# Refining a nanobody against a Prevotella YD repeat-containing protein

A tryptophan sits in a loop between strands of the target, a YD repeat-containing protein from Prevotella sp. ne3005. That loop and the surrounding strands formed the site for a nanobody (VHH).

The target sequence: MEMKKVFMTWVLLAVVGSGMAQKKYHDMEVNEVKGPVKSVTMKNWGKPIVTYISPEGKMECEKMSDAVYDENGYLQSIVTQIGGKRTITHTTFIWENGRVKTQIATRKNKKVITNNVYDDRGILVRQIIETDGNEVTYDFYDIQLDDHGNWTSRKTKVAGIEIIYPRTIQYY

The starting nanobody: QVQLQESGGGLVQAGGSLRLSCAASGSDEEIPAMGWYRQAPGKQREFVAISHQFNTNYAGSVKGRFTISRDNAKNTVYLQMNSLEPEDTAVYYCNVVTLFREYWGQGTQVTVSA

Modelled complex:
Amino acid sequence: MEMKKVFMTWVLLAVVGSGMAQKKYHDMEVNEVKGPVKSVTMKNWGKPIVTYISPEGKMECEKMSDAVYDENGYLQSIVTQIGGKRTITHTTFIWENGRVKTQIATRKNKKVITNNVYDDRGILVRQIIETDGNEVTYDFYDIQLDDHGNWTSRKTKVAGIEIIYPRTIQYY
Amino acid sequence: QVQLQESGGGLVQAGGSLRLSCAASGSDEEIPAMGWYRQAPGKQREFVAISHQFNTNYAGSVKGRFTISRDNAKNTVYLQMNSLEPEDTAVYYCNVVTLFREYWGQGTQVTVSA
């Protein structure tokens, strides 16, 4: 009891003192951000949608509900109501190497599978989307990063037309 | 199958305005983008404007004069065309882009007289 207690106390203090403890939740990875992010804002049909990220790494957004996490804080599924229609979307997440590899979204009877490709920096550079036996690939280019290495603007082509994806990131 | 119904074309004097509409029906999938292209006689079809879920974009030649807008409840896109010039004379085509396919309207004639 005596010597073992002292040893365990020293080990615990050393671990806490390192300051490199992982967050309890990993919703920053779902939002493709790193660092002391407080919120991420994107416009949806001209209206802002704000996702708040707690210090523990858990996201909250008014258009999201019923989030389910595994025992290690990785998001497994969520319900969303984004896009102006009254349709509820159920999304499940498959994780690989601490990043979201695959998203499977179900709305009514339609299933959309999105496979994510990241570069060496961990930045999403490609999405391969599949539904009803059809497949399309979206490449992201001209990716603008802020001082924290988080993208604030990126481009893709939809039917040959260049689309610009801006977002605003607020930090603690 | 998506069907497109275009309307609002016609004849207008230079400096005038027109509003085009395009309603999409029959889609069982999300329509993330709706837009307009045009084709003048003897020219290739060219981009005019697109309304995408996250972004709106215009051809340089119409920027500031044309405004695209969308009613998502009706799956309808509009093109408000102000300060029209004779060079805007063309057949205007509605374009709808889903995740996997694009669809084209039959076109509506816009004629701008001097």
């Amino acid at each position: 009891m005596e010597m073992k207690k002292v040893f365990m106390t020293w080990v615990l203090l050393a671990v806490v003192g390192s300051g490199m403890a992982q967050k309890k939740y990993h919703d920053m990875e779902v939002n493709e951000v790193k660092g002391p992010v407080k919120s991420v804002t994107m416009k949806n049909w001209g209206k802002p949608i704000v996702t708040y990220i707690s210090p523990e790494g858990k996201m909250e957004c008014e258009k999201m509900s019923d989030a389910v996490y595994d025992e290690n804080g990785y998001l497994q599924s969520i319900v969303t109501q984004i896009g102006g229609k009254r349709t509820i979307t159920h999304t499940t997440f498959i994780w690989e190497n601490g990043r979201v590899k695959t998203q499977i979204a179900t709305r009514k009877n339609k299933k959309v599978i999105t496979n994510n490709v990241y570069d060496d920096r961990g930045i999403l550079v490609r999405q391969i989307i599949e539904t009803d036996g059809n497949e399309v690939t979206y490449d992201f280019y001209d990716i603008q990063l802020d001082d924290h290495g988080n993208w604030t603007s990126r481009k893709t082509k939809v039917a040959g037309i260049e689309i610009i994806y801006p977002r605003t990131i607020q930090y603690y | 199958q998506v069907q497109l119904q275009e309307s609002g074309g016609g004849l207008v004097q230079a400096g005038g305005s027109l509003r085009l509409s395009c309603a999409a029906s029959g889609s069982d999938e999300e329509i993330p983008a709706m837009g307009w292209y045009r084709q003048a006689p003897g020219k290739q079809r060219e981009f005019v404007a697109i309304s995408h879920q996250f972004n709106t974009n215009y051809a340089g030649s119409v920027k500031g004069r044309f405004t695209i807008s969308r009613d998502n409840a009706k799956n309808t896109v509009y093109l408000q065309m102000n300060s029209l010039e004779p060079e805007d004379t063309a057949v205007y085509y509605c374009n709808v882009v889903t995740l996997f396919r694009e669809y084209w309207g039959q076109g509506t004639q816009v004629t701008v007289s001097a």

All structures and outcomes here came from computer prediction, without experimental testing. Residues are numbered sequentially along each chain rather than by an antibody convention. Each trial altered the best design so far, called the reference, and was compared with it.

## Trial 1: Phe54→His

Phe54→His, in the nanobody's CDR2, underperformed the reference in silico. The phenylalanine had rested against target Met42 and Tyr165, whereas the variant could not be placed reliably. A smaller, more polar ring may have suited those hydrophobic neighbours less well.

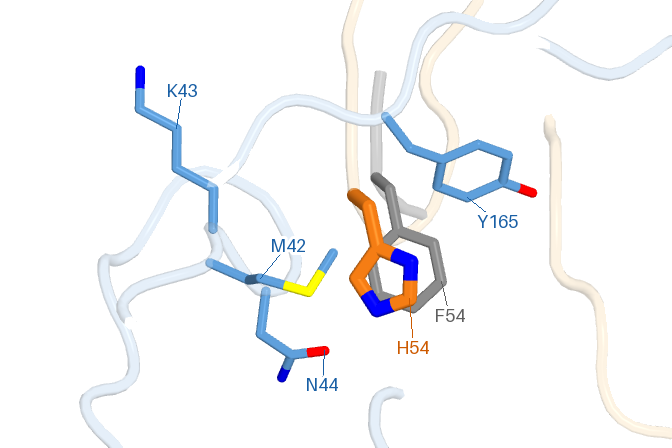
Phe54→His near target Met42 and Tyr165, with the old side chain in gray, the new one in orange and target residues in blue. These views use one predicted model apiece and draw its polar contacts as dashes; some don't hold up in repeat predictions, and the text doesn't count them.

## Trial 2: Phe100→Asn

With Phe100→Asn in CDR3, the design matched the reference in silico and was not kept. Phenylalanine had spread over target Ile129 to Thr131 and Asn134 to Val136. Asparagine retained Thr131 and Val136 and hydrogen-bonded to the Thr131 backbone. Despite its broad footprint, the ring seemed dispensable.

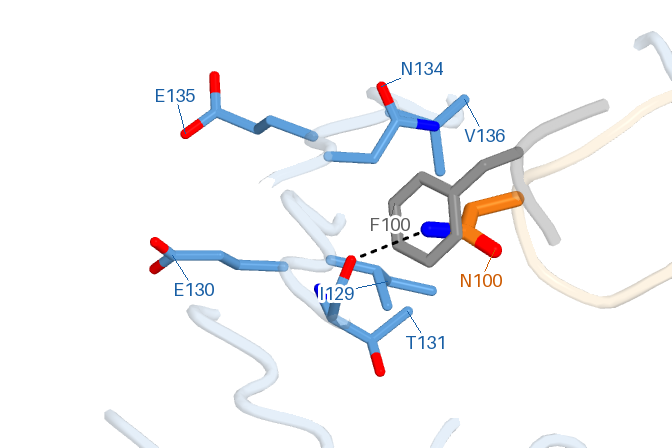
Phe100→Asn beside target Ile129, Thr131, Asn134 and Val136.

## Trial 3: Gln53→Met

The CDR2 substitution Gln53→Met underperformed in silico. Glutamine had hydrogen-bonded to target Asn44, lain against Trp45 and paired with the Trp45 backbone. The variant had no dependable pose to inspect, but methionine lacks the side-chain amide, so losing the Asn44 bond was a plausible cause.

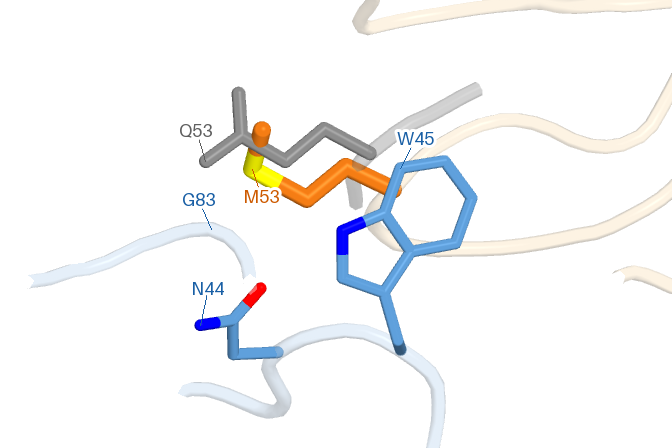
Gln53→Met beside target Asn44 and Trp45.

## Trial 4: Ile50→Thr/Phe54→Tyr/Val97→Tyr

Together, Ile50→Thr/Phe54→Tyr/Val97→Tyr underperformed the reference in silico. In CDR2, Ile50 had contacted target Ile161 and Ile163, and Phe54 had met Met42 and Tyr165. In CDR3, Val97 had touched target Val158 and Ala159. Each substitution brought a hydroxyl to a largely nonpolar contact, but the variant's placement was uncertain and none could be singled out.

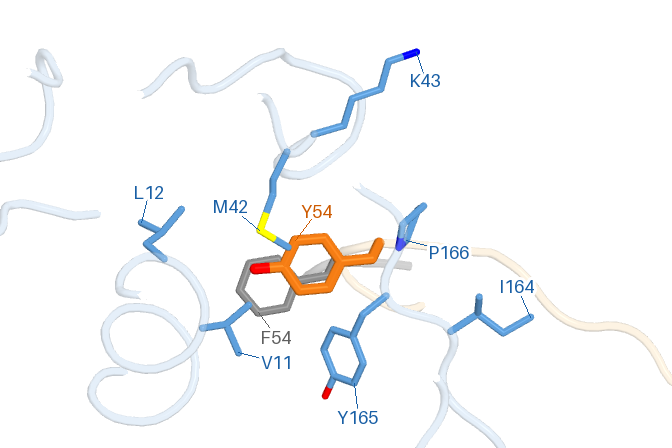
Phe54→Tyr near target Met42, Tyr165 and Pro166.

## Trial 5: Glu29→Tyr/His52→Thr

Glu29→Tyr/His52→Thr performed on a par with the reference in silico and was set aside. In CDR1, Glu29 had only grazed target Lys110, and tyrosine did little more, brushing Lys110 and Thr131. In CDR2, threonine kept the histidine's contact with target Ile163 but lost Tyr165. The nanobody shifted, and its Val97 traded target Ala159 for Ile161.

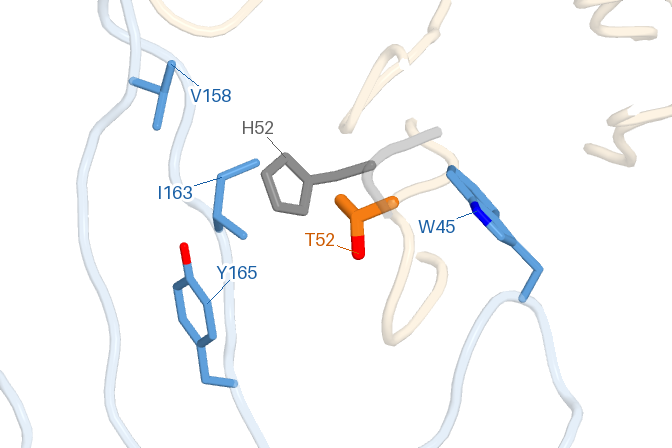
His52→Thr near target Ile163 and Tyr165.

## Trial 6: Glu29→Tyr/Pro32→Ile/Asn55→Ser

The combination Glu29→Tyr/Pro32→Ile/Asn55→Ser outperformed the reference in silico and replaced it. This time Tyr29 settled against target Thr131 and hydrogen-bonded to Asp132. Also in CDR1, Ile32 reached target Val158, where proline had merely skimmed Trp45. In CDR2, Ser55 gave up the asparagine's packing and hydrogen bond with target Ile164. The new CDR1 contacts may have outweighed that loss, though the individual contributions were not separated.

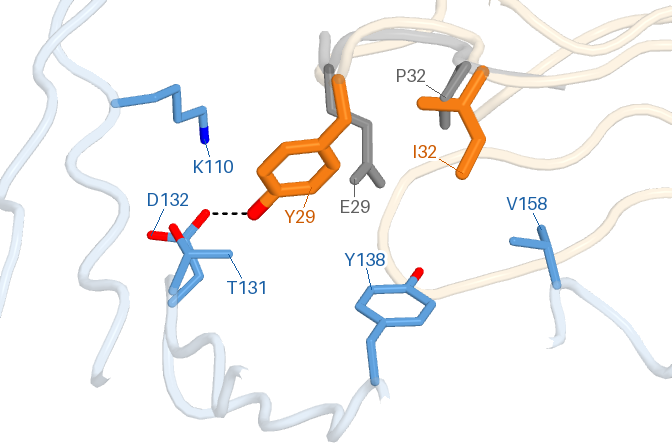
Glu29→Tyr/Pro32→Ile with target Thr131, Asp132 and Val158.

## Trial 7: Asp28→Lys/Gln53→Pro/Phe54→Tyr

Asp28→Lys/Gln53→Pro/Phe54→Tyr underperformed the new reference in silico. In CDR1, where aspartate had made little contact, Lys28 formed a salt bridge with target Asp132 and a backbone hydrogen bond to Lys110. Tyr54 retained target Met42 and Tyr165 and added Pro166. Pro53 preserved the backbone pairing with target Trp45 but lost Asn44.

The pose also moved, breaking the bond from nanobody Asn57 to the target's Glu162 backbone. The loss of Asn44 echoed the suspicion from trial 3, although any of the substitutions could have contributed.

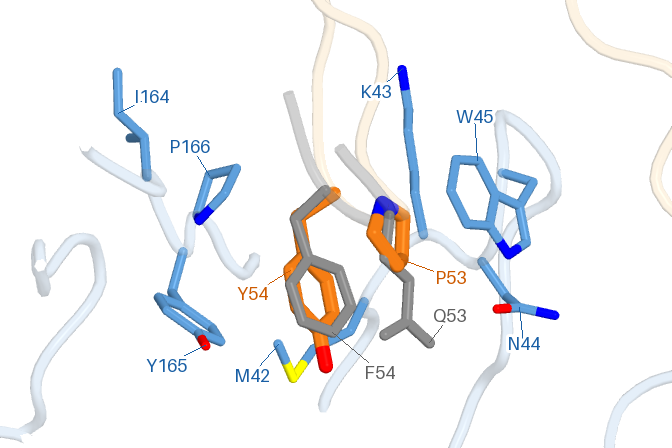
Gln53→Pro/Phe54→Tyr with target Met42, Asn44, Trp45 and Tyr165.

## Trial 8: Leu99→Phe

Leu99→Phe in CDR3 made no clear difference in silico, so leucine stayed. Both residues contacted target Ile129 and formed a backbone hydrogen bond to Tyr138, while phenylalanine exchanged packing against Tyr138 for Val112. This hydrophobic patch appeared to accept either shape.

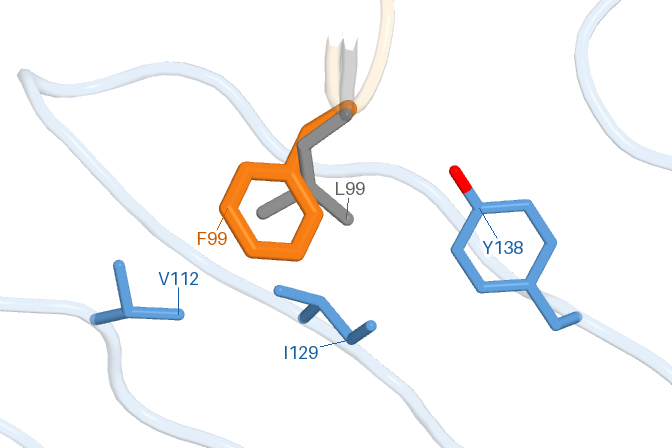
Leu99→Phe among target Val112, Ile129 and Tyr138.

## Trial 9: Phe54→Met

The Phe54→Met variant drew level with the reference in silico and was not adopted. Methionine preserved the contacts with target Met42 and Tyr165. Set beside the histidine result, this suggested that nonpolar packing mattered more here than having a ring.

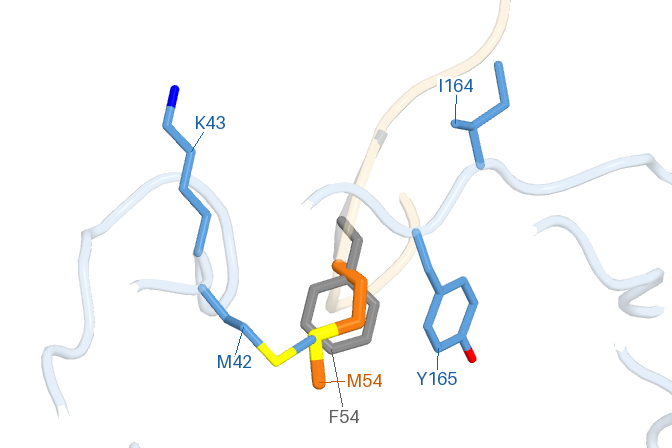
Phe54→Met beside target Met42 and Tyr165.

## Trial 10: His52→Thr

On its own, His52→Thr outperformed the reference in silico and was carried forward. Histidine had leaned on target Ile163 and Tyr165, whereas threonine only brushed Trp45, Ile163 and Ile164. As the nanobody shifted, Ser55 gained target Pro166 and Val97 moved from Ala159 to Ile161, while Ile50 and Asn57 lost contacts.

The smaller side chain may have allowed a better overall fit. It had brought no gain alongside Tyr29 in trial 5, before Ile32 and Ser55 were present, so its value may have depended on that background.

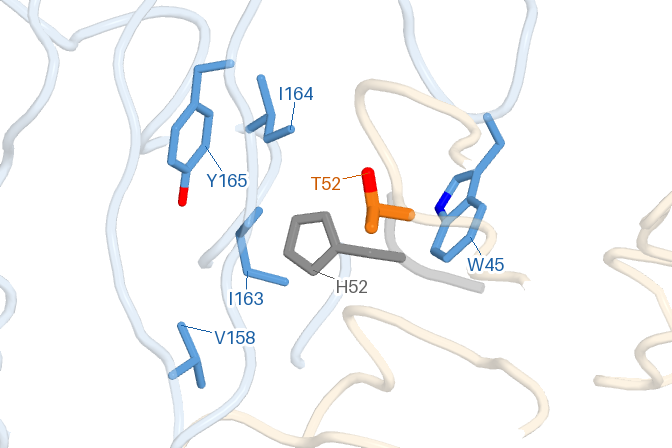
His52→Thr near target Trp45, Ile163, Ile164 and Tyr165.

## Trial 11: Phe100→Gly

Phe100→Gly outperformed in silico and became the reference. The ring had covered target Thr131, Asn134 and Val136, while glycine scarcely reached Val136. In the shifted pose, CDR1 Asp28 and Tyr29 met target Lys110, and Tyr29 also reached Val112. Some contacts disappeared, including the Leu99 backbone bond to target Tyr138.

Removing the side chain may have let CDR1 settle closer, or given CDR3 useful flexibility. Asparagine, neutral in an earlier background, would have offered less of either.

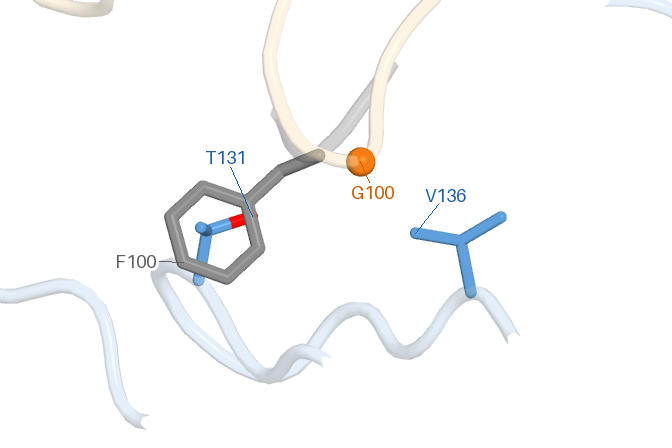
Phe100→Gly near target Thr131 and Val136, with the old nanobody laid onto the new pose.

## Trial 12: Thr52→Ile

Thr52→Ile underperformed in silico, leaving the reference unchanged. Threonine by now rested against target Ile163, as did isoleucine. Elsewhere, nanobody Phe54 gained target Lys43 and Asn57 lost Ile161. The contacts offered no clear explanation, though both histidine and isoleucine were bulkier than the favored threonine.

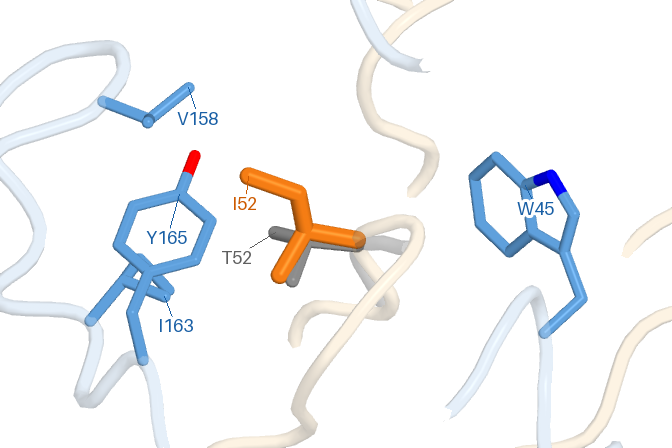
Thr52→Ile near target Trp45, Val158 and Ile163.

## Trial 13: Ser55→Thr

With Ser55→Thr, the design underperformed the reference in silico. In the current pose, serine hydrogen-bonded to the backbone of target Ile164. Threonine made only glancing contact with Ile163 and Ile164, and nanobody Asn57 again lost Ile161. The extra methyl group may have kept the hydroxyl from reaching the backbone.

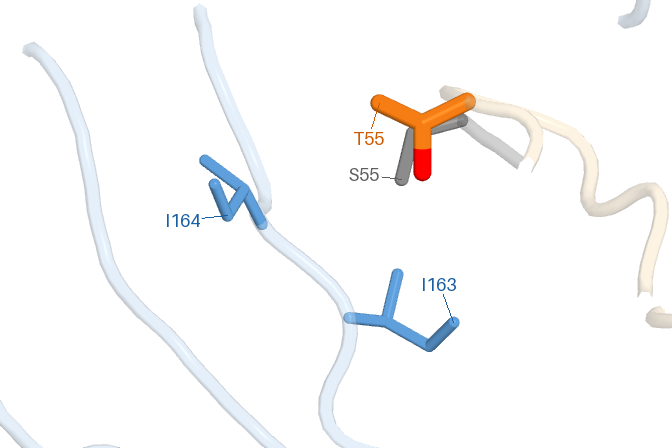
Ser55→Thr beside target Ile163 and Ile164.

## Trial 14: Phe54→Leu/Gly100→Glu

The pair Phe54→Leu/Gly100→Glu underperformed by a wide margin in silico. Leucine still contacted target Met42 and Tyr165, and glutamate grazed Asn134 where glycine had grazed Val136. Framework Tyr37 gained target Ile161, but the CDR1 contacts with Lys110 and Val112 that had arrived with Gly100 vanished. This pointed toward the restored bulk or new charge at position 100, although leucine could not be ruled out.

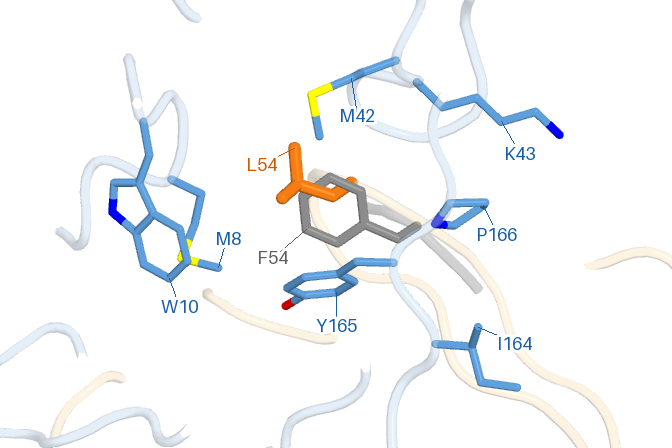
Phe54→Leu near target Met42 and Tyr165.

## Trial 15: Ile31→Val/Glu102→Gln

Ile31→Val/Glu102→Gln outperformed the reference in silico and was kept. In CDR1, valine nestled against target Trp45, which isoleucine had hardly reached. In CDR3, glutamine removed a negative charge while remaining in marginal contact with target Ala159. Nanobody Tyr29 lost target Val112, Thr131 and Asp132. Closer packing against the tryptophan may have helped, but so may the change in charge.

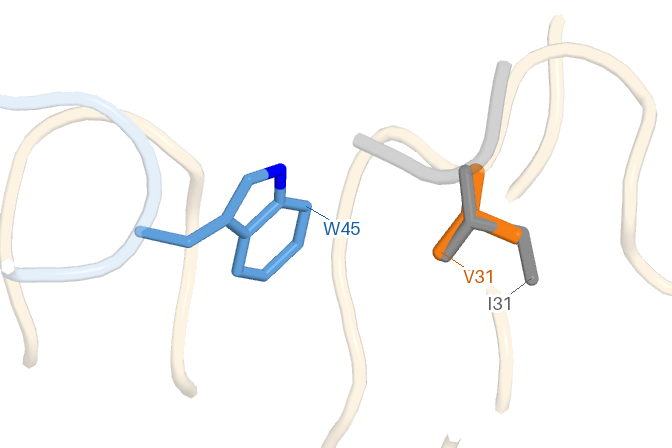
Ile31→Val beside target Trp45.

## What the predictions favor for this target

The best design came from trial 15 and carried Glu29→Tyr/Ile31→Val/Pro32→Ile/His52→Thr/Asn55→Ser/Phe100→Gly/Glu102→Gln. It far outperformed the starting nanobody in silico, with a confidently predicted interface.

Its sequence: QVQLQESGGGLVQAGGSLRLSCAASGSDYEVIAMGWYRQAPGKQREFVAISTQFSTNYAGSVKGRFTISRDNAKNTVYLQMNSLEPEDTAVYYCNVVTLGRQYWGQGTQVTVSA

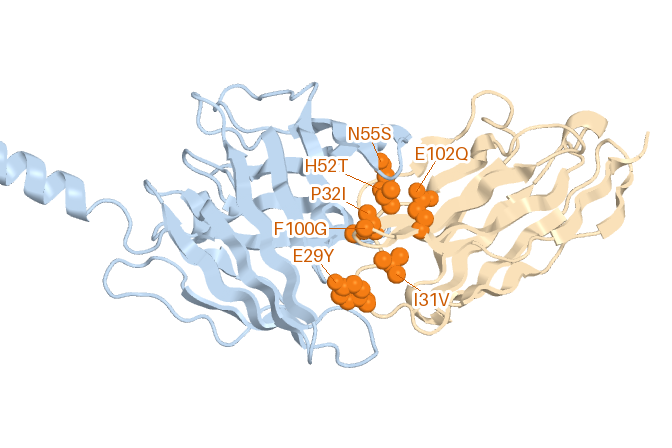
The final complex, with the target in pale blue, the nanobody in pale orange and side chains that differ from the start as orange spheres.

CDR2 carried much of the modelled interface. The predictions favored glutamine at position 53, bonding to target Asn44 and pairing with the backbone of Trp45, which nanobody Val31 and Arg70 also contacted. Position 54 suited phenylalanine or methionine against target Met42 and Tyr165. Small threonine was preferred at 52, against target Ile163, while Ser55 and Asn57 supplied hydrogen bonds to the target backbone at Ile164 and Glu162.

Nonpolar side chains covered the rest of the site: nanobody Ile32 met target Val158, Phe47 and Ile50 met Ile161, and Val97 met Ala159. Position 99 accepted leucine or phenylalanine near target Val112 and Ile129, and position 100 did best with glycine.

The predictions argued against replacing Gln53, and against histidine at 54, isoleucine at 52 and threonine at 55. Tyrosine or leucine at 54 and glutamate at 100 were also suspect, though seen only in combinations. Overall, the models favored hydrophobic packing and well-placed hydrogen bonds, with little bulk at positions 52 and 100 even where a larger residue touched more of the target.